The starting design is a 74-residue minibinder, and its target is a phosphotyrosine protein phosphatase I domain-containing protein.

Target sequence: MKICVVCKHGVFRSPVLAYVLRKFGVNAFARGLSEKYAGMSPLKVDVIRESATKFGVDLSDYKVETLKKEDVASSDLILSFESSLKGEIIKRFPKAKGKTFTIGEILGENMEIPDLKGKSLEEFEEFIRNCFEIAKRIMSRI

Starting design: MSERERRDVRLLLFTMRLAARRLGLEERYRRAQRFLRRSGSLSFRQVRAIVRAVMDSDEDFSDEELRAIARANQ

Co-folded model of the target and the binder:
């Protein structure tokens, strides 16, 4: 099973959750909806590098990539962090409609996980802890 | 089938059920899910092929058509 994890920029939220899902043995990869940071290594951002290192999240082989129609076609499930991102994915890629969900929809909760731009190191660390819990809960639902 | 593969099948079928509810296609997807339950020897690849065919089509699939999709995917 192949899971595409999508956030707006593909810099932090999606690559972290995709990494954590892979630690649970899920074939997951990350994409961003915007092209703004395409090709970027998230490790160039101090708060990302420090938080990722603390939790053993290894992003050293990751570069930001923008979601393409080929990614939609090859994925069995597309996960978004926000309802607005889900709507945008489906509008841009109509074939994603039947396989795109928010994390909250998968977990049966009203959950939105917004961008961490401008947040503290502690808030980045808390997000990573939450990703481990999210991955555990996804695995326990099935 | 491995325990991990069984979990992947369950997650795939769960997301198919959610999609059916969103799209108003519960009856059509229920028929495919019934077939998949009765066919306990299918691999993940065969299950995925059936799920994708059903979800990409506007038509109902007969049991014989679903078997043909399974055979084509080993």
């Amino acid at each position: 099973m192949k899971i595409c994890v999508v956030c707006k920029h593909g810099v932090f939220r999606s690559p972290v959750l995709a990494y954590v899902l892979r630690k649970f043995g899920v074939n997951a990869f990350a994409r961003g909806l915007s092209e703004k940071y395409a090709g970027m290594s998230p490790l160039k951002v101090d708060v990302i590098r420090e938080s990722a290192t603390k939790f053993g999240v290894d992003l050293s082989d990751y570069k930001v990539e923008t979601l393409k129609k080929e990614d939609v076609a090859s994925s069995d499930l597309i996960l978004s962090f926000e309802s607005s991102l889900k709507g945008e994915i489906i509008k841009r890629f109509p074939k994603a409609k039947g396989k795109t969900f928010t994390i909250g929809e998968i977990l049966g909760e009203n959950m939105e996980i917004p961008d961490l731009k401008g947040k503290s190191l502690e808030e980045f660390e808390e997000f990573i802890r939450n990703c481990f819990e999210i991955a555990k809960r996804i695995m326990s639902r099935i | 089938m491995s325990e991990r593969e069984r979990r992947d099948v369950r997650l795939l079928l769960f997301t198919m059920r959610l999609a059916a509810r969103r799209l108003g296609l519960e009856e059509r997807y229920r028929r495919a899910q019934r077939f998949l339950r009765r066919s306990g020897s299918l691999s993940f690849r065969q299950v995925r092929a059936i799920v994708r065919a059903v979800m990409d089509s506007d038509e109902d699939f007969s049991d014989e058509e679903l078997r043909a999709i399974a055979r084509a995917n080993q």

All structures and binding effects described here are model predictions, and none should be taken as an experimental finding.

The binder's first helix lies across a largely hydrophobic surface, with Leu11, Phe14, Thr15 and Leu18 covering the target's Met1, Leu77, Phe101, Ile106 and Ile142. Its third helix offers arginines to target Asp76. Each trial edits the parent sequence, the best design so far, which stays unchanged unless a variant beats it.

Binder Ala19 rests against target Gly98. What is your best estimate: does changing alanine 19 to arginine strengthen, weaken or preserve binding? It weakens it, by the model's estimate. Arginine keeps Gly98 and reaches target Phe101, but binder Leu23 loses touch with target Lys97. A long side chain may keep this end of the helix from settling.

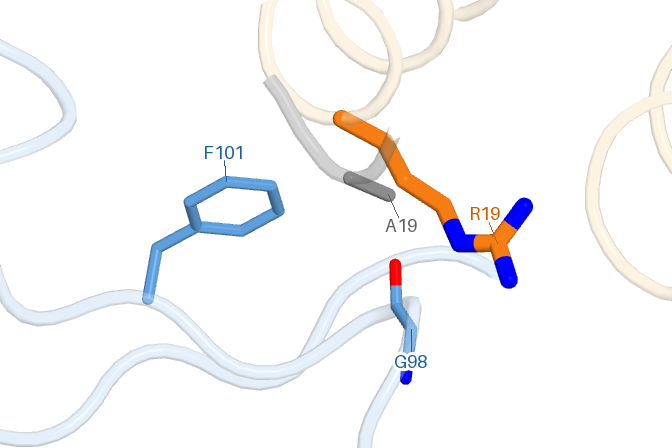
Alanine 19 to arginine beside target Gly98 and Phe101, with the old side chain gray, the new one orange and target residues blue. Dashes in these pictures mark polar contacts in a single prediction; the text counts only contacts that most of the models share.

Binder Arg52 forms a salt bridge with target Asp76 and hydrogen-bonds to the backbone of Ala73 and Ser75, close to the like-charged Lys99. Does the arginine 52 to histidine variant retain less affinity than the parent sequence? No, it is predicted to retain about the same. Histidine hydrogen-bonds to Asp76, and shedding the repulsion may offset the lost bonds.

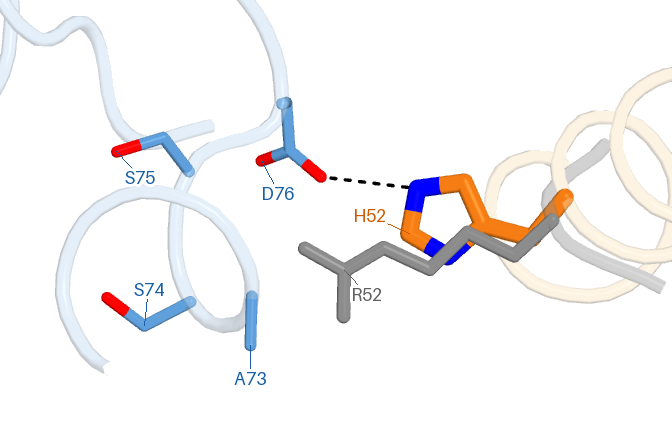
Arginine 52 to histidine, with target Ala73, Ser75 and Asp76.

Binder Thr15 sits on target Leu77. True or false: threonine 15 to tryptophan makes a weaker binder. True, it is predicted to be much weaker. The model cannot place the binder reliably, probably because the large indole finds no room in the middle of the interface.

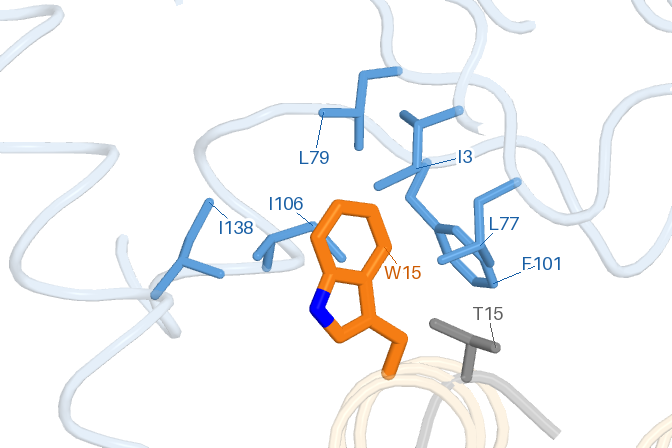
Threonine 15 to tryptophan, with target Leu77, Phe101 and Ile106.

Is alanine 19 to leucine, at the binder's contact with target Gly98, expected to enhance or reduce affinity? It is expected to reduce it. Like arginine, leucine adds target Phe101 while binder Leu23 loses target Lys97. Since leucine is uncharged, size looks like the shared problem.

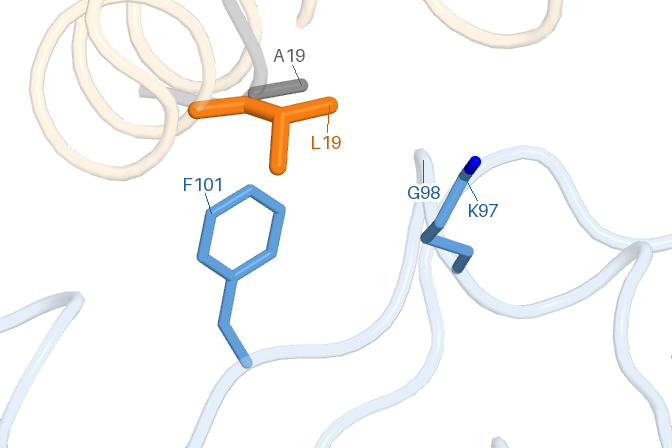
Alanine 19 to leucine, with target Lys97, Gly98 and Phe101.

Binder Leu18 nestles against target Phe101 and Ile106. Up, down or flat: binding after leucine 18 to phenylalanine? Down, in the prediction. The ring only grazes target Glu105 and Ile106, and neighboring contacts rearrange. A rigid aromatic apparently fits this spot less well than leucine.

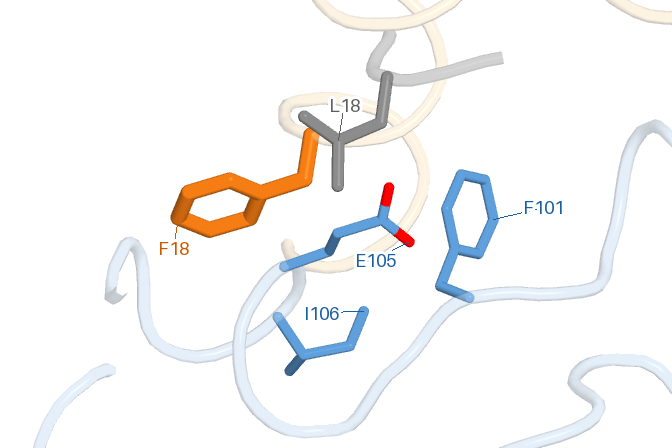
Leucine 18 to phenylalanine, with target Phe101, Glu105 and Ile106.

Binder Leu11 touches target Met1 and Ile142. Would you estimate that leucine 11 to glutamine strengthens, weakens or preserves binding? It weakens it greatly, by this estimate, and no dependable complex emerges. Burying a polar amide among hydrophobic side chains likely costs hydrogen bonds to water that the target cannot replace.

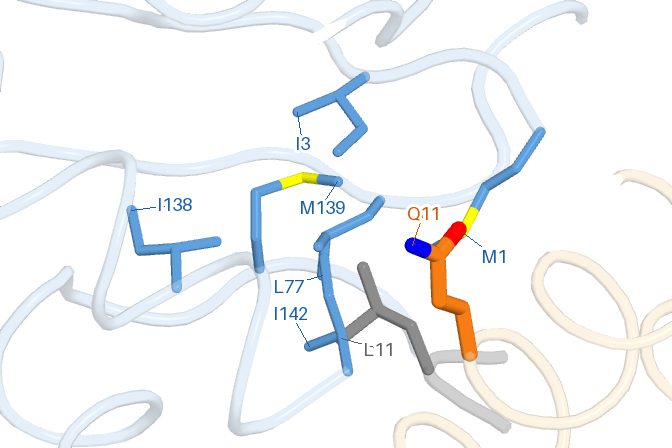
Leucine 11 to glutamine, with target Met1, Ile138 and Ile142.

Binder Arg22 forms a salt bridge with target Glu105, lies against Phe101 and hydrogen-bonds to the backbone of Lys97 and Thr100, near the positive Lys86. Does the arginine 22 to glutamate variant retain less affinity than its parent? No, it is predicted to hold more. Glutamate gives up those bonds and sits near the like-charged Glu105, but pairs with Lys86. Turning that repulsion into attraction seems to matter more. This variant becomes the parent sequence.

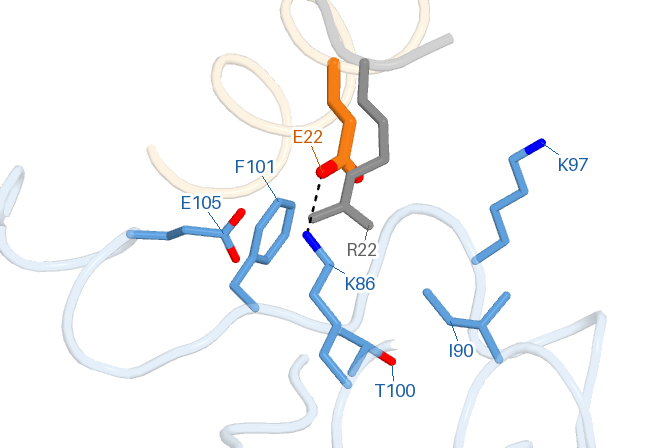
Arginine 22 to glutamate, with target Lys86, Phe101 and Glu105.

Binder Arg7 touches target Ile142 and hydrogen-bonds to the Phe24 backbone. Binder Phe44 meets target Met1 and Asp76, and binder Arg48 and Arg52 both pair with that aspartate. True or false: changing arginines 7, 48 and 52 to glutamate, with phenylalanine 44 to arginine, makes a weaker binder. True, far weaker in the prediction, with no trustworthy placement. New acids facing Asp76 plausibly repel it, though no edit is tested alone.

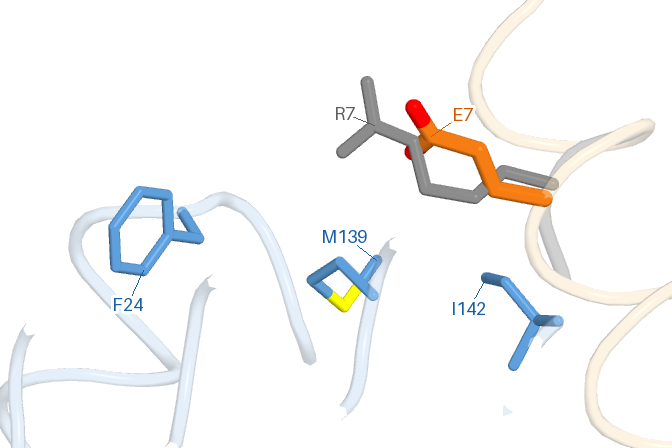
Arginine 7 to glutamate, with target Phe24, Met139 and Ile142.

The next trial combines threonine 15 to alanine, alanine 19 to arginine, arginine 48 to lysine and aspartate 60 to proline. The first three touch target Leu77, Gly98 and Asp76 respectively, while binder Asp60 lies in a loop without lasting target contact. Is the set expected to enhance or reduce affinity? It is expected to reduce it sharply. Ala15 and Lys48 keep their partners, but Arg19 approaches the positive target Lys97, and binder Asp8 loses its hydrogen bond to the target's Met1 backbone. Arg19 is a suspect, although the blame cannot be assigned.

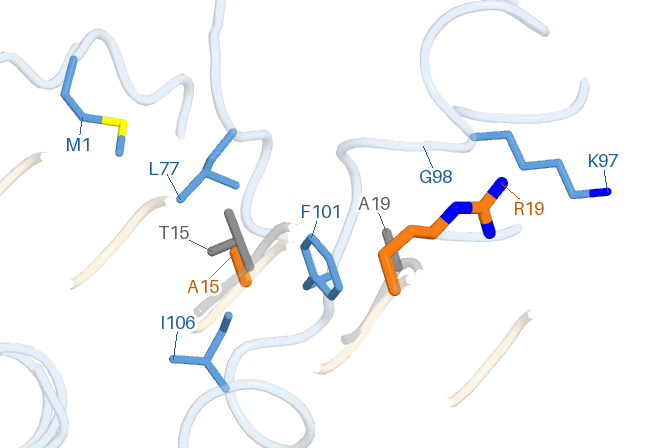
Alanine 19 to arginine and threonine 15 to alanine, with target Leu77, Lys97, Gly98 and Phe101.

Binder Arg4 grazes target Gly25, and binder Arg7 meets target Phe24 and Ile142. Binder Leu11 lies among target Met1, Ile138 and Ile142, and binder Leu23 against target Lys97. Up, down or flat: binding after arginine 4 to glutamine, arginine 7 to methionine, leucine 11 to asparagine and leucine 23 to phenylalanine? Far down, as modelled, with no reliable arrangement. Another amide at 11 echoes the glutamine result, though the other edits may contribute.

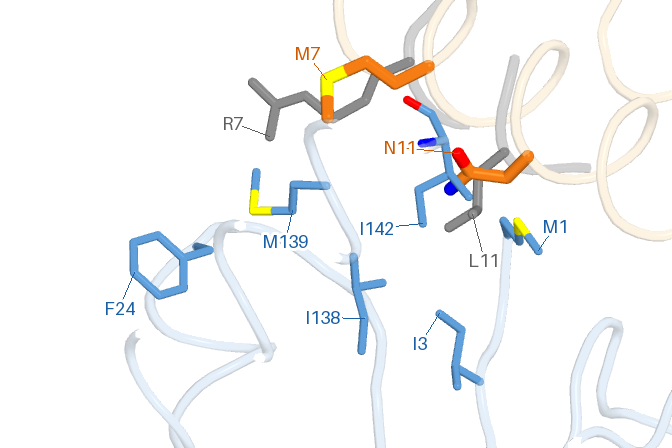
Leucine 11 to asparagine and arginine 7 to methionine, with target Met1, Phe24, Ile138 and Ile142.

With Glu22 in place, binder Ala19 still rests on target Gly98. Does alanine 19 to arginine alone now strengthen, weaken or preserve binding? It weakens it greatly, by the model's estimate. Arginine again touches target Gly98 and Phe101. Crowding remains plausible, but the contacts do not explain the size of the drop.

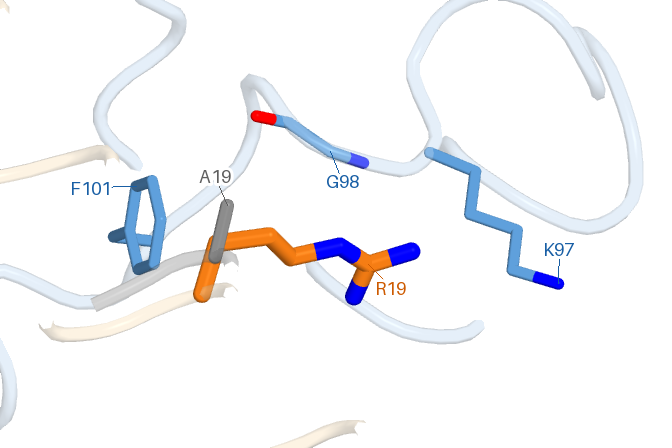
Alanine 19 to arginine, with target Lys97, Gly98 and Phe101.

Binder Leu12 touches target Met1, binder Phe14 meets target Ile106 and Arg141, and binder Arg48 pairs with target Asp76. Binder Phe61 has no regular target partner. Does a variant with leucine 12 to tyrosine, phenylalanine 14 to isoleucine, arginine 48 to lysine and phenylalanine 61 to leucine retain less affinity than its parent? No, it is predicted to hold more. Tyr12 spans Met1 and Asp76, Ile14 keeps only Arg141, and Lys48 preserves the salt bridge as binder Arg52 lets go. Binder Thr15 also gains target Phe101. The helix may sit more snugly, but no single edit can take the credit. All four enter the parent sequence.

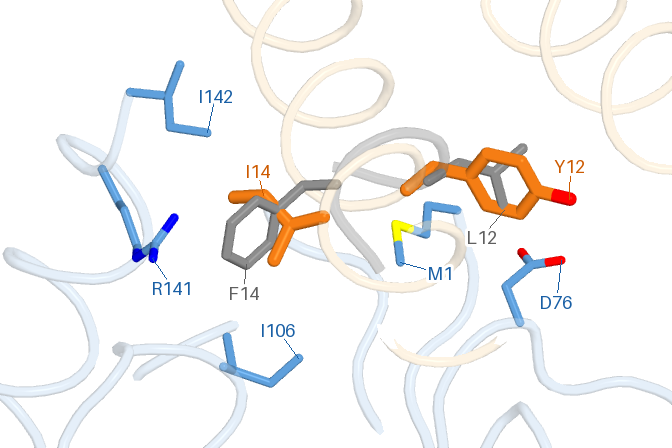
Phenylalanine 14 to isoleucine and leucine 12 to tyrosine, with target Met1, Asp76, Ile106 and Arg141.

Binder Glu22 pairs with target Lys86, beside Phe101 and Glu105. True or false: glutamate 22 to lysine makes a weaker binder. True, it is predicted to be much weaker, and its position becomes uncertain. Lysine presumably restores the repulsion with Lys86 without the backbone hydrogen bonds that arginine offered.

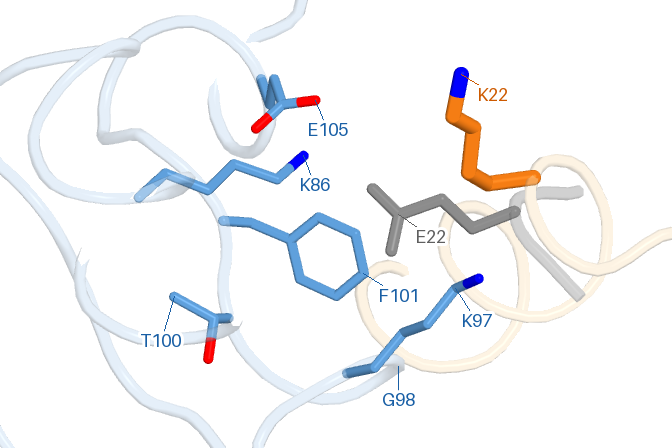
Glutamate 22 to lysine, laid onto the parent's pose, with target Lys86, Phe101 and Glu105.

Binder Thr15 now touches target Leu77 and Phe101. Is threonine 15 to alanine expected to enhance or reduce affinity? It is expected to do neither. Alanine keeps both contacts, suggesting that small size matters more here than the hydroxyl. Threonine stays.

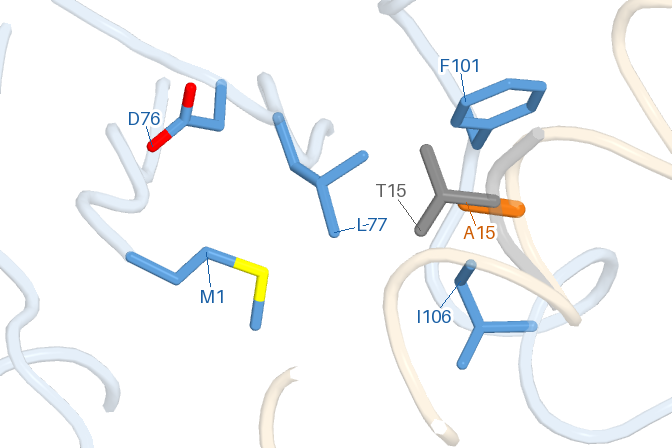
Threonine 15 to alanine, with target Leu77 and Phe101.

Binder Arg4 and Asp8 hydrogen-bond to the backbone of target Gly25 and Met1, respectively. Binder Leu11 and Tyr12 flank that methionine, also reaching target Ile138 and Asp76. Up, down or flat: binding after arginine 4 to leucine, aspartate 8 to glutamate, leucine 11 to isoleucine and tyrosine 12 to threonine? Far down, in the prediction, with no convincing complex. Reshaping so much around Met1 may undo the fit, even though some of the edits are conservative.

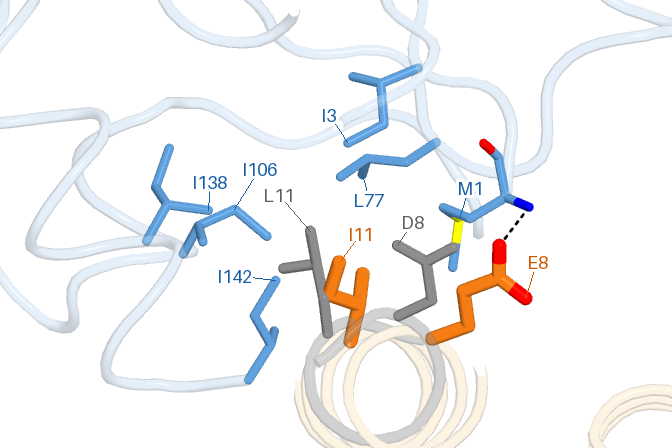
Leucine 11 to isoleucine and aspartate 8 to glutamate, with target Met1, Ile138 and Ile142.

Binder Arg4 bonds to target Gly25, while binder Thr15, Leu18 and Ala19 cover target Leu77, Gly98, Phe101, Glu105 and Ile106. Would arginine 4 to glutamine, threonine 15 to alanine, leucine 18 to isoleucine and alanine 19 to arginine together strengthen, weaken or preserve binding? They roughly preserve it, by this estimate. Each position keeps its partners, and Arg19 adds target Lys97 and Phe101. The accompanying edits may make room for arginine, though the contacts do not settle this. None is carried forward.

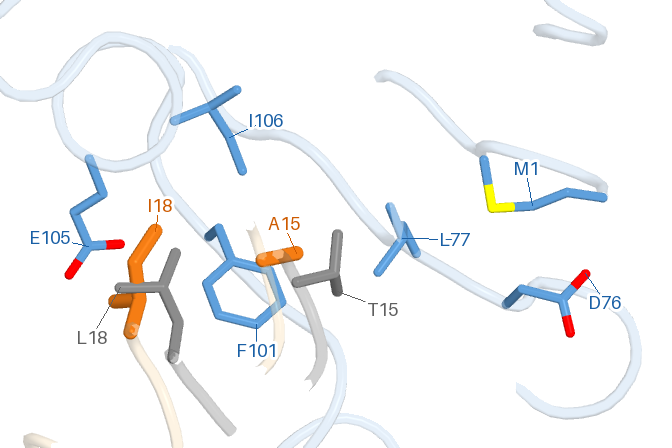
Threonine 15 to alanine and leucine 18 to isoleucine, with target Leu77, Phe101, Glu105 and Ile106.

Binder Leu18 touches target Phe101, Glu105 and Ile106. Does leucine 18 to isoleucine, on its own, leave less affinity than the parent sequence has? Yes, it is predicted to leave less. Isoleucine loses Ile106, which binder Thr15 picks up. Branching nearer the backbone probably fits less well, unless neighboring residues change too.

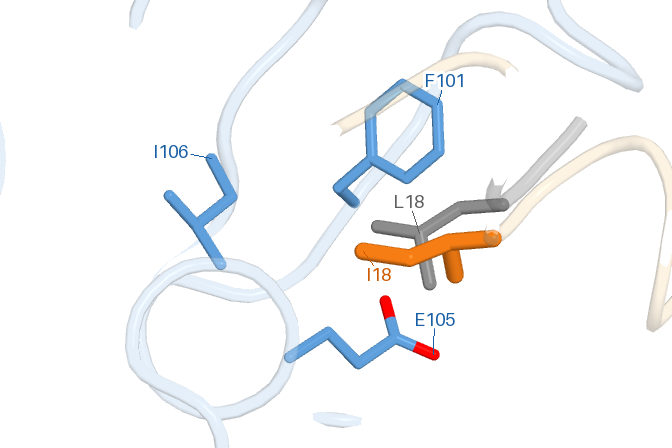
Leucine 18 to isoleucine, with target Phe101, Glu105 and Ile106.

Binder Ser39 lies in a loop with no persistent target contact. True or false: serine 39 to glutamate makes a weaker binder. False, its predicted binding barely shifts. Glutamate finds no partner either, so its charge is probably too remote to matter. Serine stays.

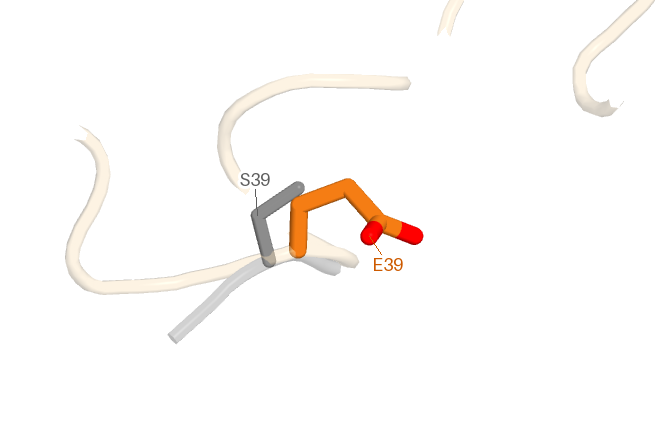
Serine 39 to glutamate, with no target residue close enough to draw.

The best design overall carries leucine 12 to tyrosine, phenylalanine 14 to isoleucine, arginine 22 to glutamate, arginine 48 to lysine and phenylalanine 61 to leucine. It is predicted to bind far better than the starting design, with a confidently modelled interface.

Final design: MSERERRDVRLYLITMRLAARELGLEERYRRAQRFLRRSGSLSFRQVKAIVRAVMDSDEDLSDEELRAIARANQ

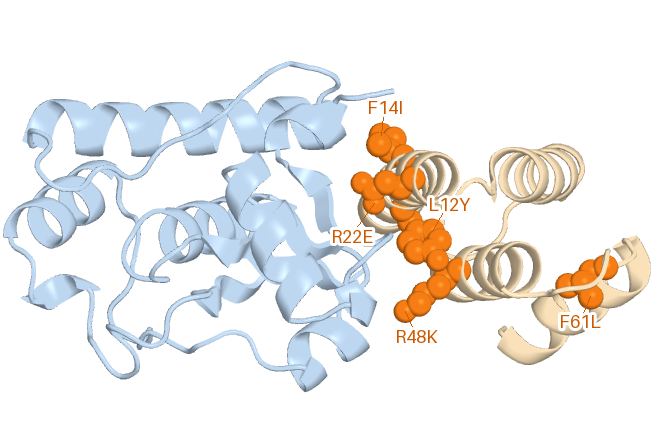
The final complex, with the target pale blue, the binder pale orange and side chains that differ from the start as orange spheres.

Against this target, the predictions favor a closely fitting helix with leucine at binder position 11, against target Met1 and Ile138, and at 18, against target Phe101 and Ile106. Between them, position 15 suits threonine or alanine, and 19 is safest as alanine over target Gly98. Around this core, they favor glutamate at 22 facing target Lys86 and a positive side chain at 48 facing target Asp76. Binder Asp8 holds the target's Met1 backbone, while Tyr12 and Ile14 are supported only as part of a group. The predictions argue against polar amides at 11, bulk at 15 or 19, phenylalanine or an unaccompanied isoleucine at 18, lysine at 22 and, less certainly, acids facing target Asp76.